# Shaping a minibinder against Arabidopsis PAP11

A loop tryptophan stands out at this site on PAP11, the probable plastid-lipid-associated protein 11 of Arabidopsis thaliana chloroplasts. The site also includes leucines on strands and a helical surface that mixes phenylalanines with charged residues.

Target sequence: CSIFANPAQRAKRKLLELISEEDRGLRTQKDPKKRDEIVNAIESMTVIGRSSITTDDSLSATWRLLWTTEKEQLFIIEKAGLFGTTAGDVLQVIDVNKRILNNVITFPPDGVFFVRSDIDIASPQRVNFRFNSAVLRGKNWELPLPPFGKGWFENVYMDGEIRVAKDIRGDYLIVDRAPYNWTESFV

Starting binder, 95 residues: SPETYLEQAKELLREAKELARQAVEEDRAGNYQEALYLYFQAIWKLFRALFELELALEQETDPSRREQLERLIKELEDKIREYLERARQLEEKLS

The two are predicted to dock like this:
Amino acid sequence: CSIFANPAQRAKRKLLELISEEDRGLRTQKDPKKRDEIVNAIESMTVIGRSSITTDDSLSATWRLLWTTEKEQLFIIEKAGLFGTTAGDVLQVIDVNKRILNNVITFPPDGVFFVRSDIDIASPQRVNFRFNSAVLRGKNWELPLPPFGKGWFENVYMDGEIRVAKDIRGDYLIVDRAPYNWTESFV
Amino acid sequence: SPETYLEQAKELLREAKELARQAVEEDRAGNYQEALYLYFQAIWKLFRALFELELALEQETDPSRREQLERLIKELEDKIREYLERARQLEEKLS
């Protein structure tokens, strides 16, 4: 259905193609031209998503990172080798009804860095968040870390497969719905 | 600016040095769980400092200053590895 897809489907496919070889954003950091192309494609998705409600119950999911410009998250992913591991899936776990957001970086087989946040819906597309705790966990140990920060993000486009967001710092996030649910494990 | 990131890194390094000093003190006293906690907190501060130094390097254009930043980054990575090795040893003592 590629050549007969509606304009929204074509814009979405172009965006996903643009980010597919970018190593979740690590390659993009070194390629301003590629970044501009992706941002332009995000603006197309923003136009398509204008006026939609992206903060309803369908926001509740385990979301898996496809691409971001957020430098700190990318730094943690890039430097996982310093700690003797590699970064696995990077997740946002959202439950709108419980008003929670957990940002998760997995480090298989047993490692995880996650930040627990409270959220509130500020508008049809905007979510406010405030970090309330952070944890770095290995197989047999857990280190609580001081939480830091608050902000907002706007989901400028969301469908049954992906979500595209922009945050207060001007960073972008593209995620898809994971085929699993992530939960905390204390084993 | 590179100077702003450097100042933030310096503060984080100062905090990490104090945490590491406390960790060594607890380690020597046989308080291994406390020492382990303090080493990990020091490692976290060093890692955040490393991030600030990488941002400084990204903005720095002078080749000599870039080389100095690269050396400092390498030194911090080595220090993180050193503390991680001590933390691993402490975990063995506690198991």
């Amino acid at each position: 259905c590629s050549i007969f897809a509606n304009p929204a489907q074509r814009a979405k496919r172009k965006l996903l193609e643009l980010i597919s070889e970018e190593d979740r954003g690590l390659r993009t950091q070194k390629d301003p031209k590629k970044r501009d192309e992706i941002v332009n494609a995000i603006e197309s998705m923003t136009v398509i998503g204008r006026s939609s409600i992206t903060t309803d119950d369908s926001l509740s999911a385990t979301w898996r990172l496809l691409w971001t410009t957020e430098k700190e998250q990318l730094f943690i992913i890039e430097k996982a080798g310093l700690f003797g591991t590699t970064a696995g899936d990077v997740l946002q776990v959202i439950d709108v009804n419980k008003r929670i957001l957990n940002n998760v970086i997995t480090f298989p087989p047993d490692g995880v860095f996650f930040v627990r946040s409270d959220i509130d819906i500020a508008s049809p597309q905007r979510v406010n968040f405030r970090f309330n705790s952070a944890v770095l966990r290995g197989k047999n140990w857990e280190l609580p870390l001081p939480p830091f920060g608050k902000g907002w993000f706007e989901n400028v486009y969301m469908d049954g497969e992906i979500r595209v967001a922009k945050d207060i710092r001007g960073d972008y996030l593209i995620v898809d719905r994971a085929p699993y649910n992530w939960t905390e494990s204390f084993v | 600016s590179p100077e702003t990131y450097l100042e933030q890194a310096k503060e984080l390094l100062r905090e990490a040095k104090e945490l590491a000093r406390q960790a060594v003190e607890e380690d020597r006293a046989g308080n291994y769980q406390e020492a382990l906690y303090l080493y990990f907190q020091a490692i976290w501060k060093l890692f955040r400092a490393l991030f600030e130094l990488e941002l400084a390097l990204e903005q720095e254009t002078d080749p000599s200053r870039r080389e100095q930043l690269e050396r400092l980054i390498k030194e911090l990575e080595d220090k993180i590895r050193e503390y991680l090795e001590r933390a691993r040893q402490l975990e063995e003592k506690l198991s």

The binder's second and third helices span the target from that tryptophan, Trp141, to Phe75 and Phe83, with salt bridges to target Lys71 and Lys79. All structures and binding effects here are model predictions, and experiments might disagree. Each candidate makes swaps in the working design, meaning the best binder so far.

## 1. p.Gln33Leu + p.Tyr37Leu

On the binder's second helix, Gln33 has no stable target contact, while Tyr37 rests against target Leu143 and Pro144. Judged against the working design, the pair confers no clear change in predicted binding and is dropped. Leu33 also lacks a partner, and Leu37 shifts to target Trp141, perhaps trading one nonpolar contact for another.

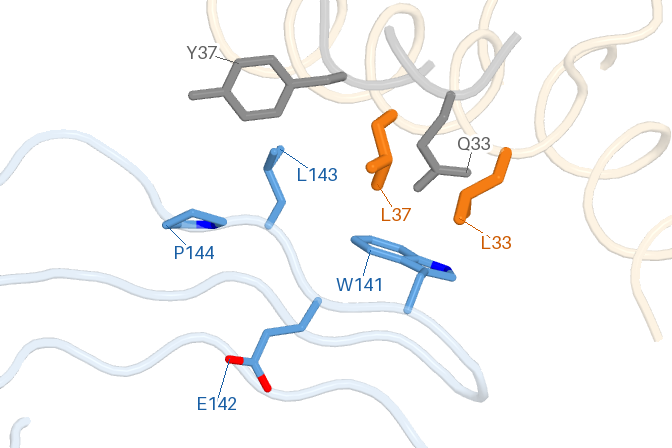
Swaps p.Tyr37Leu + p.Gln33Leu, with old side chains gray, new ones orange and target Trp141, Glu142, Leu143 and Pro144 blue. These views use one predicted model apiece and draw its polar contacts as dashes; a bond that most other predictions lack is treated as absent in the text.

## 2. p.Tyr37Leu + p.Glu91Tyr

The Tyr37 swap recurs with one at third-helix Glu91, which touches and hydrogen-bonds to target Trp141. The variant is predicted to bind about as well and is set aside. Tyr91 bonds to target Asn140 instead, plausibly an even exchange, while Leu37 only grazes target Leu143.

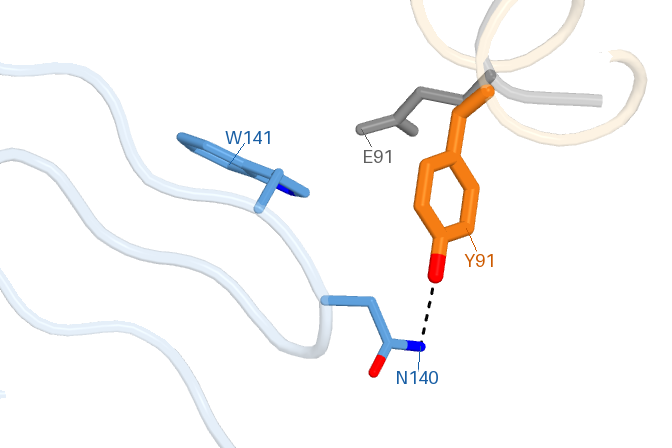
Swap p.Glu91Tyr beside target Asn140 and Trp141.

## 3. p.Tyr37Leu + p.Phe47Trp

Binder Tyr37 changes along with Phe47, which nestles among target Phe75, Ile76, Lys79 and Phe83. The pair is predicted to make a far poorer binder than the working design and is discarded. Trp47 keeps the same neighbours, so lost contacts there do not explain the drop. Since Leu37 is tolerated elsewhere, the larger ring probably fits this space badly.

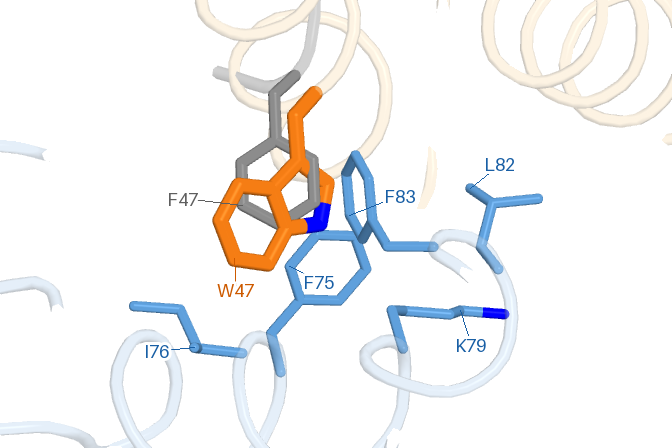
Swap p.Phe47Trp among target Phe75, Ile76, Lys79, Leu82 and Phe83.

## 4. p.Tyr37Leu + p.Glu54Leu

Binder Glu54, replaced here alongside Tyr37, touches target Phe75 and forms a salt bridge with Lys79. Predicted binding against the working design is a tie, so neither swap stays. Leu54 retains the Phe75 contact without the bridge, and binder Ile80 and Arg81 lose target Leu82. Added nonpolar surface may offset these losses.

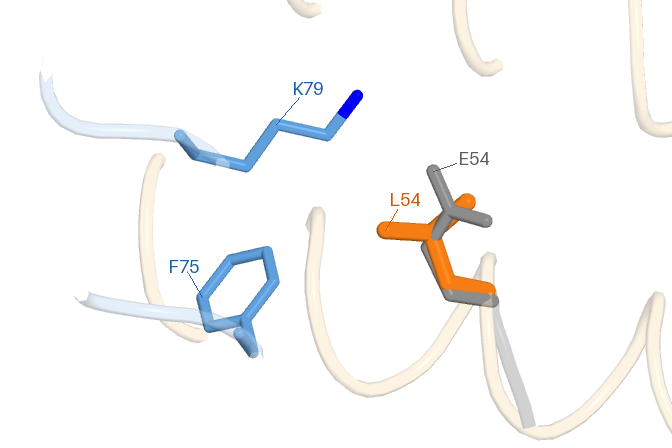
Swap p.Glu54Leu with target Phe75 and Lys79.

## 5. p.Tyr37Leu + p.Arg81Tyr

Tyr37 now changes with third-helix Arg81, which leans on target Leu82. The swaps confer essentially unchanged computed binding and are not kept. Tyr81 meets the same leucine, suggesting that either a ring or arginine's hydrocarbon stem can cover it. Leu37 again reaches target Trp141.

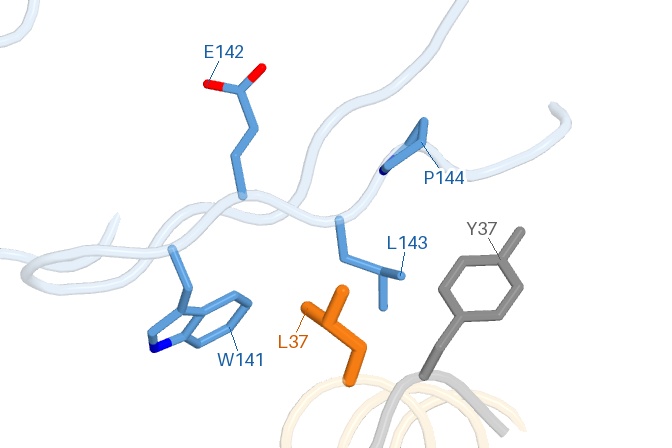
Swap p.Tyr37Leu near target Trp141, Glu142, Leu143 and Pro144.

## 6. p.Tyr37Leu + p.Arg48Tyr

The Tyr37 swap is paired with one at second-helix Arg48, which has no lasting target partner. This variant is predicted to bind better and becomes the working design.

Tyr48 lies against target Glu72 and hydrogen-bonds to it. Binder Leu36 and Leu37 meet target Trp141, while binder Gln41 and Trp44 reach target Leu143 and Leu136, respectively. Leu37 brings no gain in earlier pairings, so the new ring is the likelier cause, though it is not tested alone. A rigid ring may settle against the glutamate more steadily than a flexible arginine, despite arginine's complementary charge.

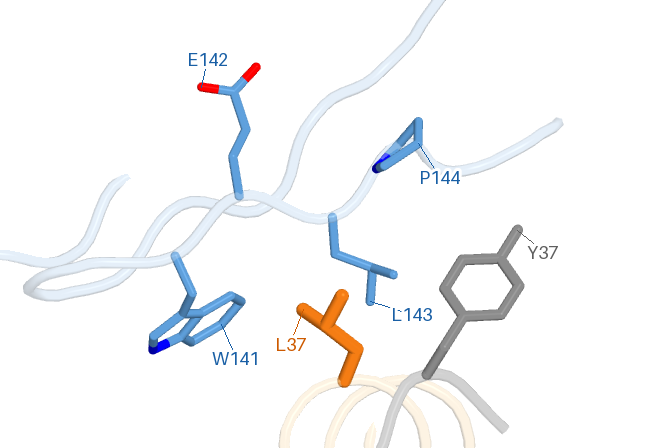
Swap p.Tyr37Leu with target residues Trp141 through Pro144.

## 7. p.Tyr48Arg + p.Ala87Leu

Binder Tyr48, the partner of target Glu72, reverts to arginine, and third-helix Ala87, with no stable contact, grows to leucine. The pair is predicted to leave a poorer binder and is dropped. Neither new residue engages the target, and binder Leu36, Leu37 and Gln41 lose their contacts. Removing the ring is a plausible cause, although Leu87 may contribute.

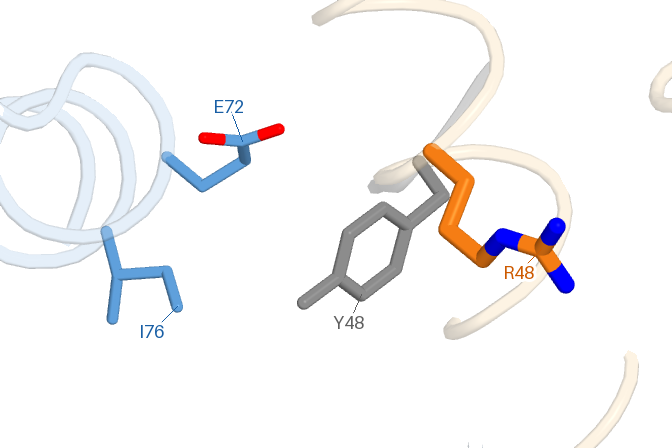
Swap p.Tyr48Arg beside target Glu72 and Ile76.

## 8. p.Gln41Leu + p.Leu84Val

Second-helix Gln41 touches target Leu143, and third-helix Leu84 touches target Phe83. In predicted binding, the advantage goes to the variant, and both swaps join the working design. Each new side chain keeps the same partner, so the contacts alone do not explain the gain. Leucine may suit the nonpolar Leu143 better than an amide does, and compact valine may ease the fit at Phe83, but their effects are not separated.

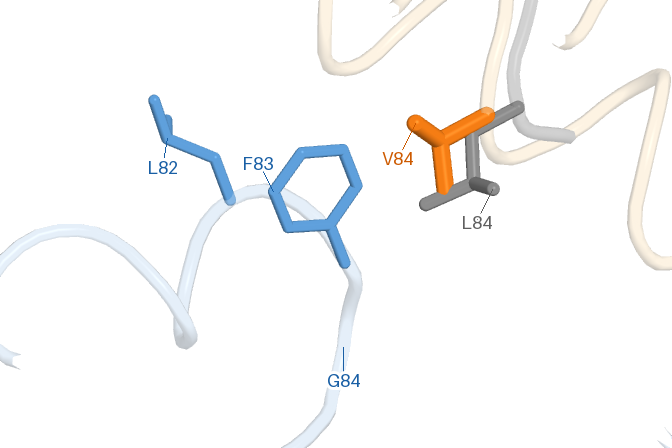
Swap p.Leu84Val near target Leu82, Phe83 and Gly84.

## 9. p.Leu41Gln + p.Tyr48Met + p.Val84Leu

Binder Leu41, Tyr48 and Val84 contact target Leu143, Glu72 and Phe83, respectively. Judged against the working design, replacing them confers diminished predicted binding, so the originals stay. Gln41 and Leu84 hold their partners, but Met48 finds none. The loss could reflect the missing ring, the reversal of the previous gain, or both.

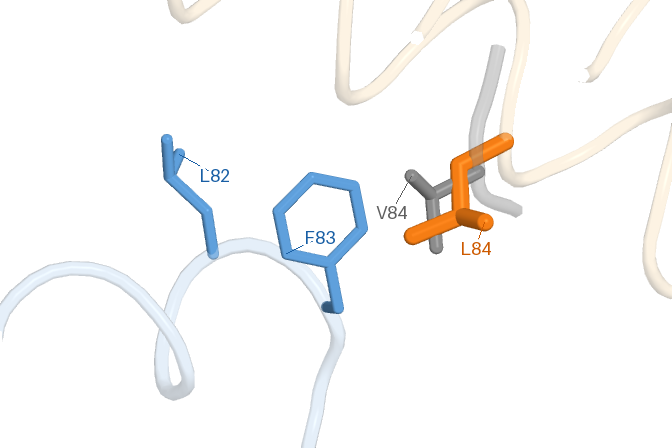
Swap p.Val84Leu beside target Leu82 and Phe83.

## 10. p.Trp44Tyr + p.Val84Met + p.Arg88Tyr

Binder Trp44 touches target Leu145, while Val84 touches target Phe83 and Arg88 hydrogen-bonds to its backbone. The variant is expected to bind about as well and is not adopted. All three replacements preserve those interactions, which may explain the tie, although binder Phe40 also gains target Leu136.

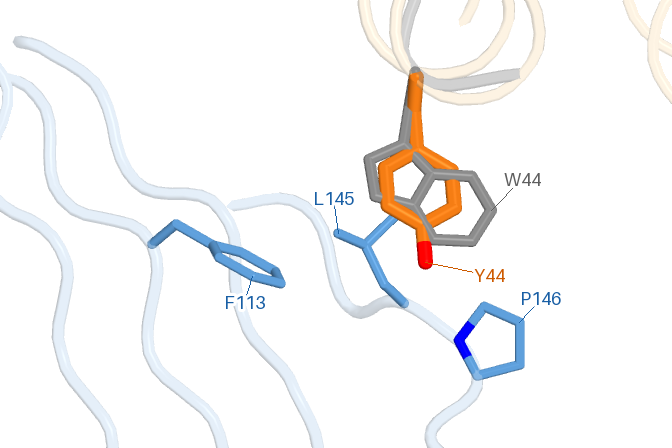
Swap p.Trp44Tyr with target Phe113, Leu145 and Pro146.

## 11. p.Lys45Glu + p.Tyr48Trp + p.Val84Met

Second-helix Lys45 lacks a stable partner, whereas binder Tyr48 and Val84 meet target Glu72 and Phe83. The swaps are predicted to leave binding about unchanged, and none is retained. Trp48 gives up the hydrogen bond but spans target Glu72 and Ile76, Met84 keeps Phe83, and Glu45 stays unengaged. Binder Glu91 loses target Lys139, so gains and losses may cancel.

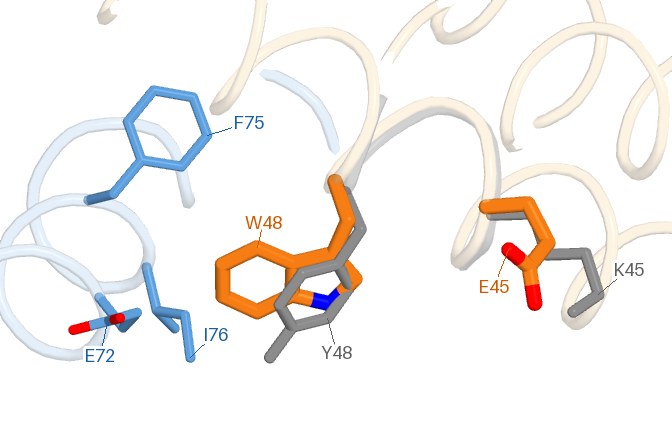
Swaps p.Tyr48Trp + p.Lys45Glu with target Glu72, Phe75 and Ile76.

## 12. p.Leu41Gln + p.Leu55Glu

On the second helix, Leu41 sits against target Leu143 and Leu55 just brushes target Lys71. The computed comparison is a tie, and the working design stands. Gln41 keeps Leu143, Glu55 forms a salt bridge with Lys71, and binder Ser95 hydrogen-bonds to target Lys139. Binder Tyr48 loses Glu72, however, which may offset the additions.

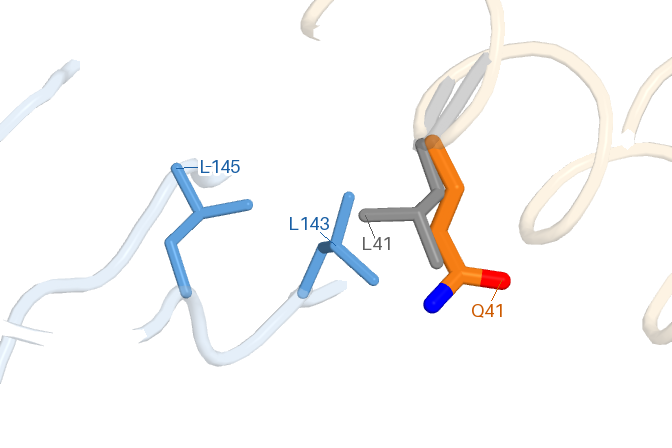
Swap p.Leu41Gln near target Leu143 and Leu145.

## 13. p.Trp44Tyr + p.Tyr48Trp + p.Leu55Glu

Binder Trp44 and Tyr48 engage target Leu145 and Glu72, while Leu55 skims target Lys71. The swaps confer no appreciable change in modelled binding and are dropped. Tyr44 keeps Leu145, Trp48 adds target Ile76, and Glu55 pairs with Lys71. Binder Glu54 now lies near target Glu78, where repulsion may cancel any benefit.

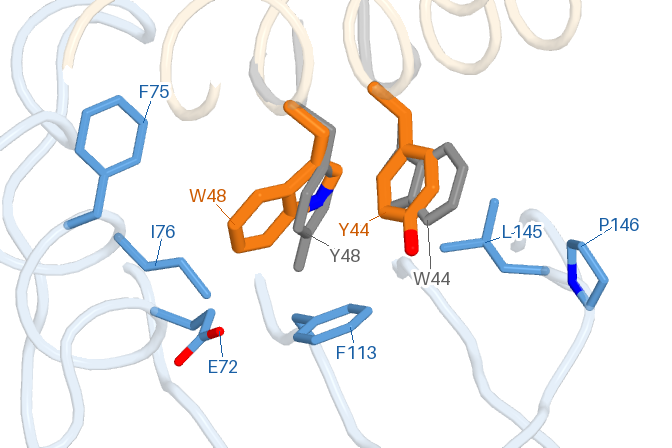
Swaps p.Tyr48Trp + p.Trp44Tyr with target Glu72, Ile76, Phe113 and Leu145.

## 14. p.Tyr48Trp + p.Arg88Tyr

Binder Tyr48 hydrogen-bonds to target Glu72, and Arg88 to the backbone of target Phe83. The variant is predicted to bind slightly better and becomes the working design. Trp48 covers target Glu72 and Ile76, and Tyr88 keeps the backbone bond while also resting against Phe83. Broader aromatic contact may outweigh binder Glu54 parting from target Phe75. Each swap also appears in a tied candidate, so neither earns the credit alone.

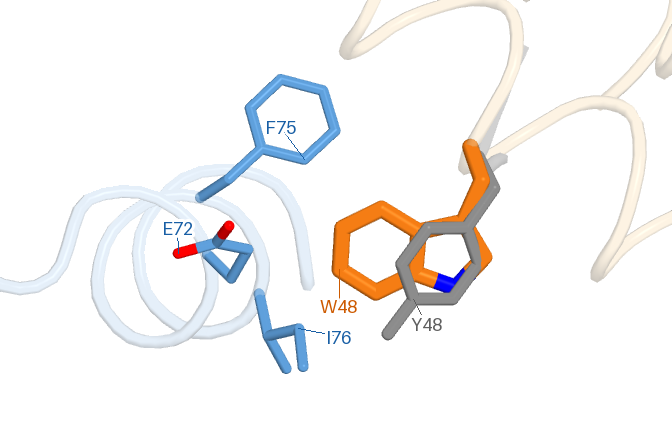
Swap p.Tyr48Trp beside target Glu72, Phe75 and Ile76.

## 15. p.Leu37Phe

Binder Leu37 now touches target Trp141 and Leu143. The swap is predicted to leave an essentially unchanged binder and is not kept. Phe37 holds both partners and adds target Glu142, suggesting that extra bulk offers little here.

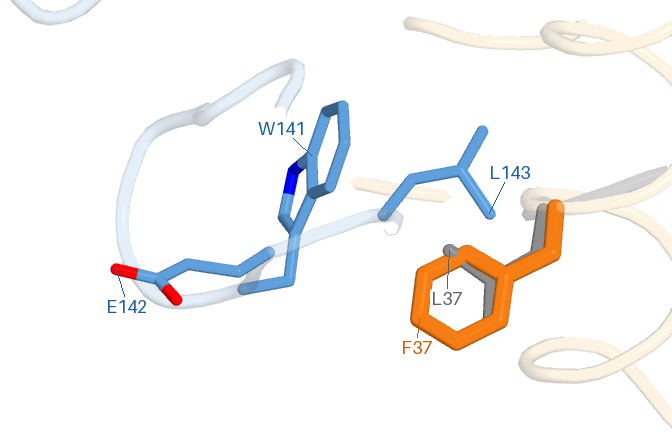
Swap p.Leu37Phe with target Trp141, Glu142 and Leu143.

## The final design

Candidate 14 is the overall best, carrying p.Tyr37Leu + p.Gln41Leu + p.Arg48Trp + p.Leu84Val + p.Arg88Tyr. It is predicted to bind far better than the start, and its interface is modelled with confidence.

Final sequence: SPETYLEQAKELLREAKELARQAVEEDRAGNYQEALLLYFLAIWKLFWALFELELALEQETDPSRREQLERLIKELEDKIREYVERAYQLEEKLS

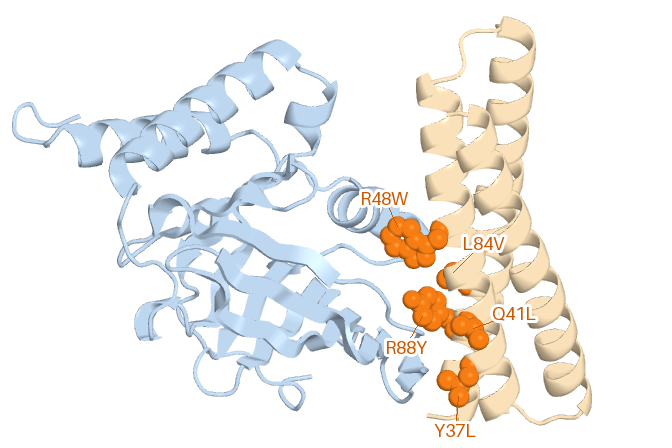
The final complex, with the target pale blue, the binder pale orange and side chains that differ from the start as orange spheres.

## What PAP11 wants from a binder

The predictions favor an aromatic face on the second helix. Binder Phe47 and Phe51 flank target Phe75, Trp44 meets target Phe113 and Leu145, and tyrosine or tryptophan at position 48 covers target Glu72. Nonpolar binder residues 36, 37 and 40 gather at target Trp141. Binder Leu41 and Val84 are favored as a pair, and Tyr88 slightly so in company with Trp48. Around this core, binder Glu54, Glu58 and Glu77 pair with target lysines, although an extra salt bridge brings no net gain in the combinations tried.

The models argue most strongly against enlarging binder Phe47 to tryptophan. They also disfavor combinations that replace the ring at position 48 with flexible arginine or methionine.